# Shaping a nanobody against a DUF7718 protein

The target is a DUF7718 domain-containing protein from Halobacteria.

Target sequence: MGESTFEYRLGRYAGHEYFLTASARPGFDDPAEFAVVVHYNDVETSESVQVVRIDTAHGFVHIDRLYRRDQPKDELDLGFWDAVEYAEEHWRTYAEGHEDGVGG

Starting nanobody, numbered sequentially along the chain: QVQLQESGGGLVQPGGSLRLSCAASGFTISSYNMYWVRQAPEKGLEWVSTIFAGTGFKYYKDSVKGRFTVSRDNAKNTLYLQMNSLKPEDAAQYYCARRDRSRPGFSYRGQGTQVTVSS

Predicted starting complex, target first:
């Protein structure tokens, strides 16, 4: 039922505008579930491309590298604001890895 | 060296107001997301408010929304929390904080300032 969301621009990399979108249930105050996603919208395909996802899926906090390289998922025990800060700090590193993985 | 110093706490009646200050040194507060957190007896640290680096977007714990306002003065490198319509459940030790991206929790915080609300 309750859910809070925000999104903001992170910056530009390799011709793409990157955004951070965060959602939390029931809200940002000690949420039971959350997700923080780094993404850009591909202007040619009109698709949202997710580069990093940190969420509470399956009762765990996971970092998923959502790009084509064969990489194991990293498992982190982060709170919501830790996840936001981590994504903010490292988004460019993951964007670089994503571009390398798609033939960059 | 990162240092944070909270002040402005005190004893107020329910419905009263306080303004907390957080003087920062060793870093520029506008370059980091800054947080207010609080701790009441026998409770863990509770998130209260966030002000984002750069943009200055502000977010609040639901129970303080509309009553508390976070702000910063970049020239003084100081973070503020204006607390209005204080309630007994707001009584706590208040800390301003900056997070360490590689560790959970609020690893950079000051000594805190006590807010007491009594009728």
């Amino acid at each position: 039922m309750g859910e809070s969301t925000f999104e903001y621009r992170l910056g530009r990399y390799a011709g793409h505008e990157y955004f951070l979108t965060a959602s939390a249930r029931p809200g940002f105050d000690d949420p039971a579930e959350f997700a923080v996603v780094v993404h850009y919208n591909d202007v040619e395909t009109s698709e949202s491309v997710q580069v990093v996802r940190i969420d509470t899926a399956h009762g765990f906090v996971h970092i998923d590298r959502l790009y084509r390289r064969d990489q194991p998922k990293d498992e982190l025990d982060l709170g919501f604001w830790d996840a936001v800060e981590y994504a903010e700090e490292h988004w460019r590193t993951y964007a670089e890895g994503h571009e390398d993985g798609v033939g960059g | 060296q990162v240092q944070l110093q909270e002040s402005g706490g005190g004893l107020v009646q329910p419905g009263g107001s306080l303004r907390l200050s957080c003087a920062a040194s060793g870093f520029t507060i506008s370059s980091y997301n800054m947080y207010w957190v609080r701790q009441a007896p026998e409770k863990g640290l509770e998130w209260v408010s966030t002000i984002f680096a750069g943009t200055g977007f502000k977010y609040y714990k639901d129970s303080v929304k509309g009553r508390f306002t976070v702000s910063r003065d970049n020239a003084k490198n100081t973070l503020y929390l204006q607390m209005n319509s204080l309630k007994p459940e707001d009584a706590a030790q208040y800390y301003c904080a900056r997070r360490d991206r590689s560790r959970p929790g609020f690893s950079y915080r000051g000594q805190g300032t006590q807010v007491t609300v009594s009728s």

All structures and binding outcomes here are computed predictions, not measurements.

## The CDRs and the target helix

Trial 1. What does R99Y do in CDR3?

Result: It scores above the starting design and becomes the parent sequence. The arginine touches target W81, D82 and E85, forming a salt bridge with D82. Tyrosine rests against D82 and E85 in a shifted pose, where binder N33 gains a hydrogen bond to target E85. A positive charge at 99 seems unnecessary, despite the acidic neighbors.

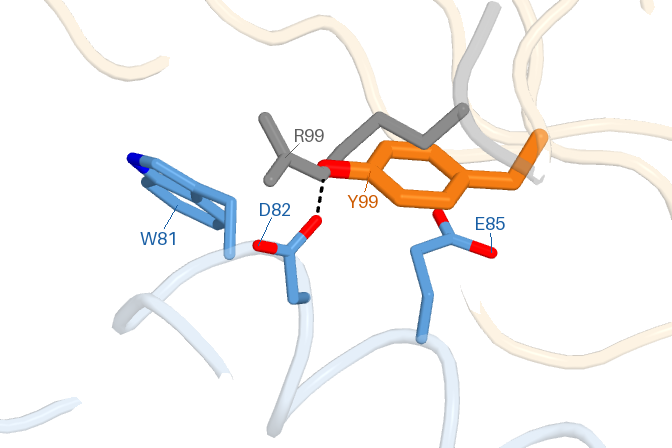
R99Y beside target W81, D82 and E85, with the old side chain gray, the new one orange and target residues blue. These views use one predicted model apiece and draw its polar contacts as dashes; the text goes by what most predictions agree on, which may be fewer bonds.

Trial 2. How does F52L/Y99V fare?

Result: The pair is predicted to be harmful and is dropped. In the parent sequence, F52 meets the target's aromatic F6, Y8 and W81, while Y99 lies against the helix. The smaller replacements may cover these surfaces less well, but the variant has no reliable pose to confirm it.

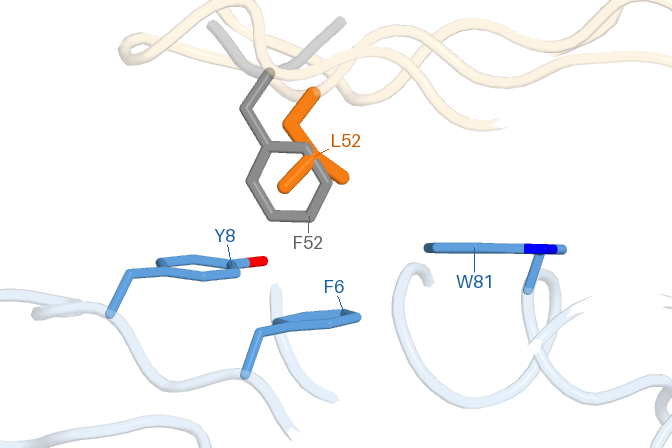
F52L beside target F6, Y8 and W81.

Trial 3. What about Y35F/F52W?

Result: It scores far below the parent sequence and is discarded. Phenylalanine lacks the hydroxyl through which binder Y35 bonds to target E85, and tryptophan adds bulk at the aromatic patch. The model cannot place this binder confidently, and either mutation could be responsible.

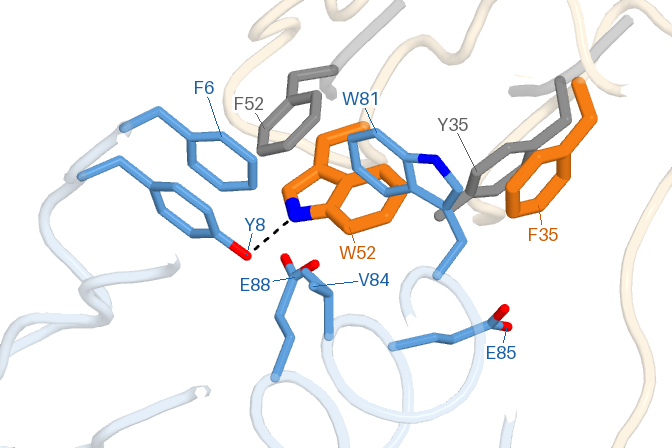
Y35F/F52W near target F6, Y8, W81 and E85.

## CDR3 and the aromatic patch

Trial 4. Does S107T in CDR3 make a difference?

Result: It is expected to enhance affinity and joins the parent sequence. Serine has no consistent contact, whereas threonine hydrogen-bonds to the backbone of target D74 and touches L76. As the pose shifts, framework V37 and L45 also reach target L76, and framework W47 meets target L78. Threonine's extra methyl group may favor this hydrophobic packing.

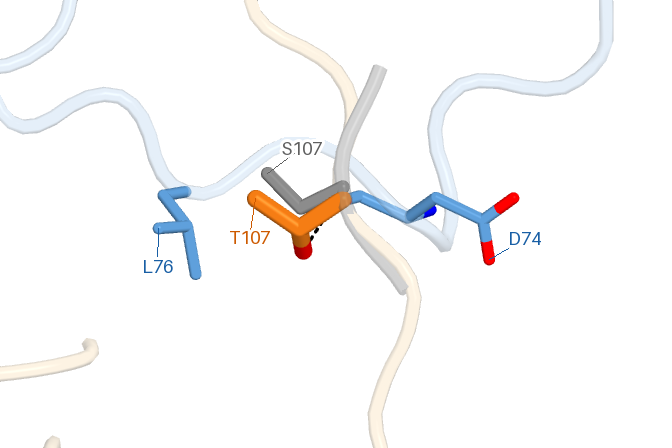
S107T near target D74 and L76, with the old binder laid onto the new pose.

Trial 5. What follows from R101G?

Result: By the model, this variant is much less likely to bind, so R101 stays. Glycine removes the side chain that lies against target E89 and forms a salt bridge with it, and no dependable pose emerges. This parent sequence may rely on that contact, or tolerate a more flexible loop poorly.

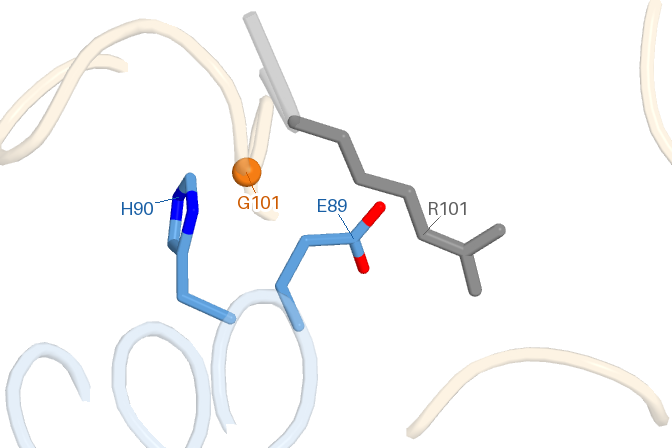
R101G near target E89 and H90.

Trial 6. What does F52W do alone?

Result: It is predicted to be very harmful and is not kept. Binder F52 sits among target F6, Y8 and W81, but with tryptophan the binder's placement becomes uncertain. The larger ring probably does not fit, which could be enough to explain trial 3.

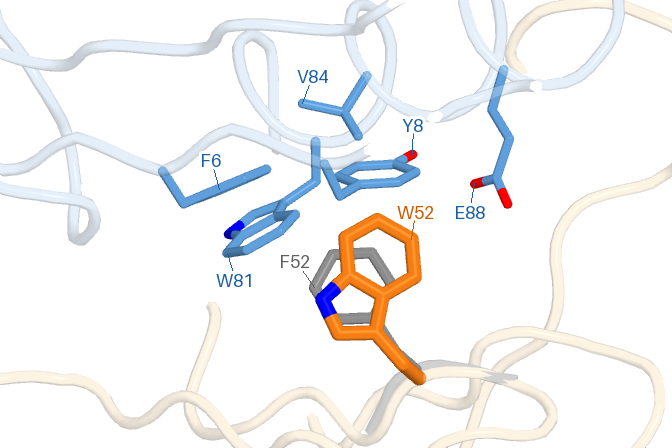
F52W among target F6, Y8, W81 and V84.

Trial 7. How does K58M/Y99R compare?

Result: It scores far below the parent sequence, which stands. Binder position 58 makes no lasting contact either way. Y99 now touches target L76 and hydrogen-bonds to both the side chain and backbone of D82, and arginine trades these for a D82 salt bridge. The pose moves, costing binder P104 its contact with target Y86 and binder D62 its hydrogen bond to target D29. Trial 1 suggests that Y99R is the likelier cause.

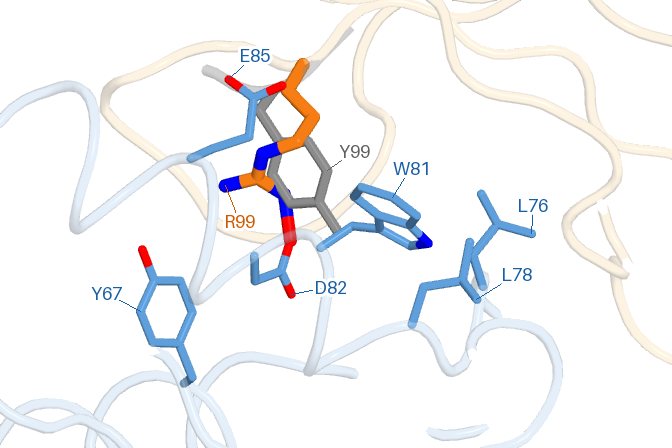
Y99R near target L76, W81, D82 and E85.

Trial 8. What happens with Y99E/G105K?

Result: A large reduction in affinity is expected, and both mutations are dropped. Glutamate puts a negative charge near target D82 and E85, while lysine adds a long side chain where binder G105 bonds backbone to backbone with target L76. Repulsion and crowding are plausible, though the complex is too uncertain to show either.

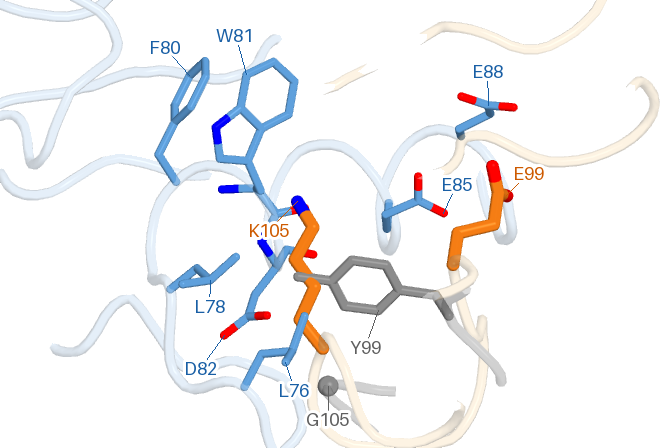
Y99E/G105K laid onto the earlier pose, near target L76, D82 and E85.

Trial 9. Where does F52V/R101K/F106E land?

Result: It scores far below the parent sequence and is set aside. Valine offers less surface to the aromatic patch, lysine shortens the reach toward target E89, and glutamate replaces a ring lying against target P72, D74 and E75. Those last two acids may repel it, but without a trustworthy pose the cause remains open.

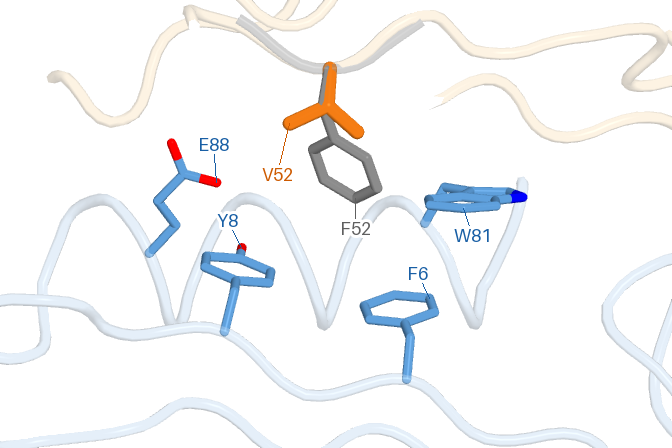
F52V laid onto the earlier pose, near target F6, Y8 and W81.

Trial 10. And R101E/G105F?

Result: The pair is predicted to be strongly harmful, leaving the parent sequence unchanged. An acid replaces the salt-bridge partner of target E89, and a bulky ring replaces the glycine beside target L76. The model settles on no clear arrangement, perhaps because of repulsion, crowding or both.

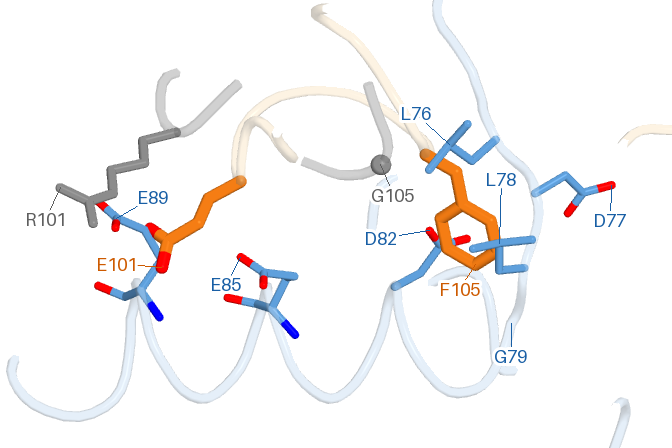
R101E/G105F laid onto the earlier pose, near target L76, D82 and E89.

## The target strand and the helix beside it

Trial 11. What is the effect of G54R/F106W?

Result: This variant is more likely to bind, by the model, and becomes the parent sequence. Where glycine has no regular partner, R54 in CDR2 lies along target Y8 and L10, hydrogen-bonds to the L10 backbone and forms a salt bridge with E88. Binder residue 106 leaves target P72, D74 and E75 and only grazes W81. The shifted pose also gives up the framework contacts gained in trial 4. The arginine's new contacts may outweigh these losses, but neither mutation is tested alone.

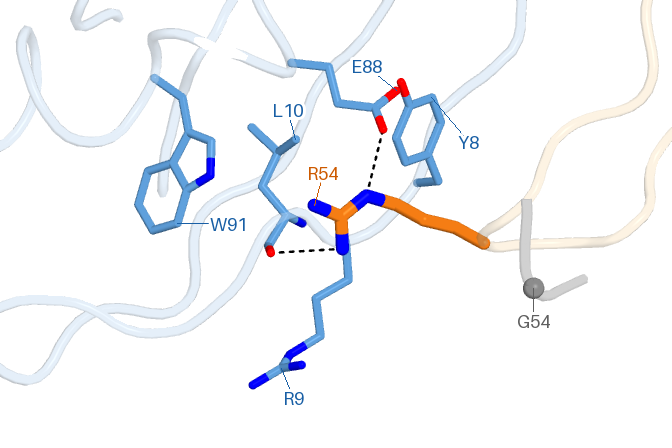
G54R near target Y8, L10 and E88, with the old binder laid onto the new pose.

Trial 12. What comes of Y35K/F52W?

Result: It is expected to reduce affinity sharply and is rejected. Lysine could pair with target E85, but lacks the ring that binder Y35 sets against target W81. No reliable pose is found. Since F52W is already damaging alone in trial 6, this says little about lysine.

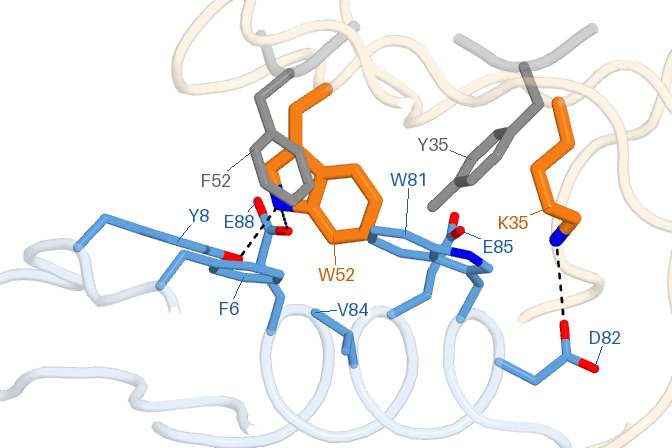
Y35K/F52W near target F6, Y8, W81 and E85.

Trial 13. How does Y35F/R54Y perform?

Result: It scores far below the parent sequence and goes no further. The binder loses both the hydroxyl that bonds to target E85 and the charge that pairs with target E88. Either loss could matter, and the predicted complex is too doubtful to distinguish them.

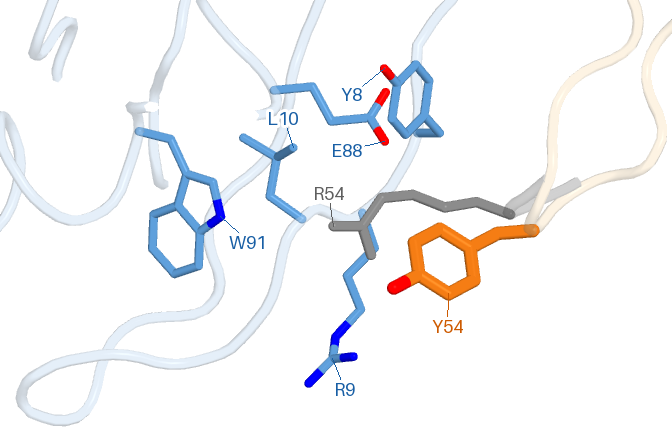
R54Y laid onto the earlier pose, near target Y8, L10 and E88.

## The acidic face of the helix

Trial 14. What does Y35F/Y99P/P104L change?

Result: The combination is predicted to be very harmful and is not adopted. Binder F35 still touches target W81 and E85, but without the hydrogen bond. Proline at 99 retains only the E85 contact, losing the bonds to target D82, and leucine at 104 exchanges target D82 for Y86 while staying against L78. The lost hydrogen bonds may explain the decline, though no single mutation is isolated.

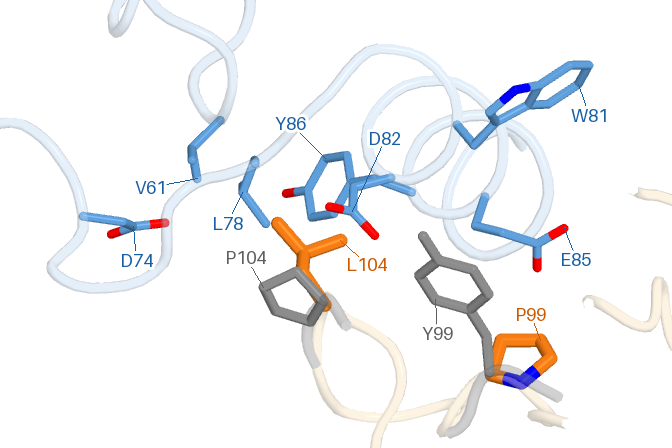
Y99P/P104L near target L78, D82, E85 and Y86.

Trial 15. What about F52M/Y99L/R101G?

Result: It scores above the parent sequence and replaces it. Methionine keeps only target Y8 of the phenylalanine's partners, and leucine gives up the bonds to target D82 to lie against W81 and E85. The salt bridge to target E89 disappears, but the backbone of binder G101 and the side chain of binder S102 now hydrogen-bond to that glutamate, although binder D100 brings a like charge close. These bonds may explain why glycine is tolerated here, unlike in trial 5. The gain belongs to the combination.

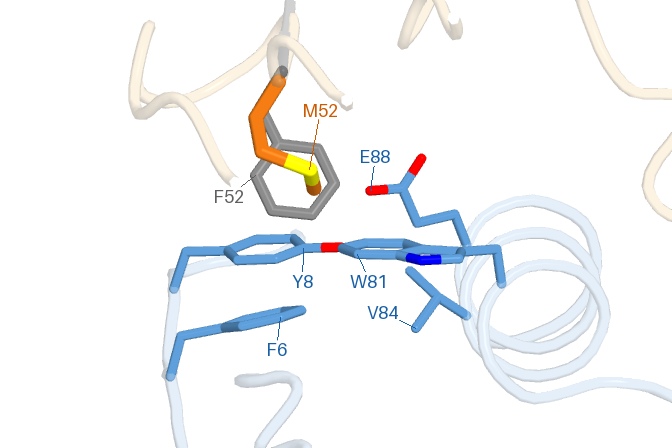
F52M near target F6, Y8, W81 and V84.

Trial 16. How does Y35L/M52L/S102E fare?

Result: Binding is much less likely, by the model, so the parent sequence holds. Leucine at 35 cannot hydrogen-bond to target E85, leucine at 52 puts a branched chain beside target Y8, and glutamate replaces the serine bonded to target E89. Repulsion there is a reasonable guess, but there is no firm pose to check.

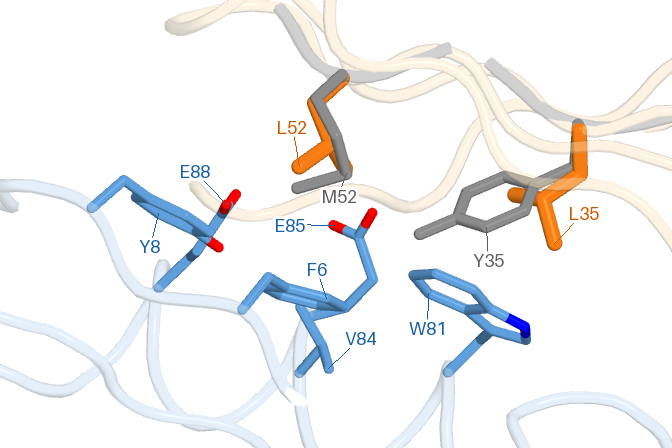
Y35L/M52L laid onto the earlier pose, near target Y8, W81 and E85.

Trial 17. What does N33R do in CDR1?

Result: It is expected to reduce affinity greatly and is dropped. Binder N33 hydrogen-bonds to target E85 and E88, whereas arginine leaves the binder without a convincing placement. Its charge suits these acids, so its length is the likelier problem.

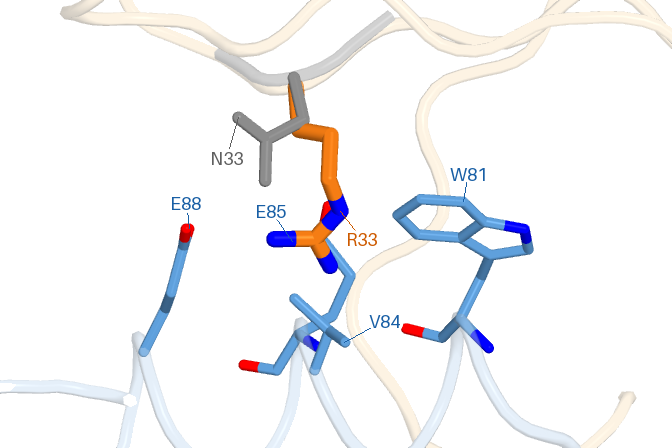
N33R laid onto the earlier pose, near target E85 and E88.

## The whole interface

The best design comes from trial 15, carries F52M/G54R/R99L/R101G/F106W/S107T and scores far above the start, with a confidently predicted interface.

Final sequence: QVQLQESGGGLVQPGGSLRLSCAASGFTISSYNMYWVRQAPEKGLEWVSTIMARTGFKYYKDSVKGRFTVSRDNAKNTLYLQMNSLKPEDAAQYYCARLDGSRPGWTYRGQGTQVTVSS

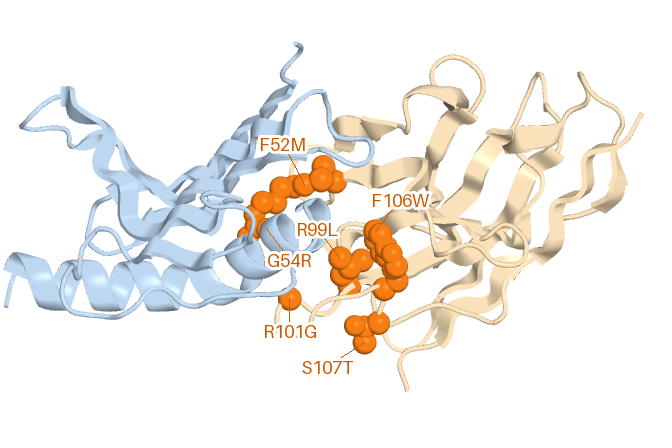
The final complex, with the target pale blue, the binder pale orange and side chains that differ from the start as orange spheres.

The predictions favor a binder that surrounds target W81 with largely hydrophobic surfaces, here Y35, W47, T50, Y59, L99 and W106, and offers polar partners to the nearby acids. A compact N33 and the Y35 hydroxyl meet target E85, binder R54 spans the strand and pairs with target E88, and framework K61 pairs with target D29. In CDR3, small G101 and S102 bond to target E89, and the binder's G105 backbone bonds to target D82.

The favored designs carry phenylalanine or methionine at 52 and tyrosine or leucine at 99, with methionine and leucine tested only together and alongside G101. The predictions argue against tryptophan at 52, arginine at 33 or 99, and R101G on its own. Less certainly, because the evidence comes from combined mutations, they also discourage replacing Y35 or R54, enlarging G105, and adding acids to CDR3.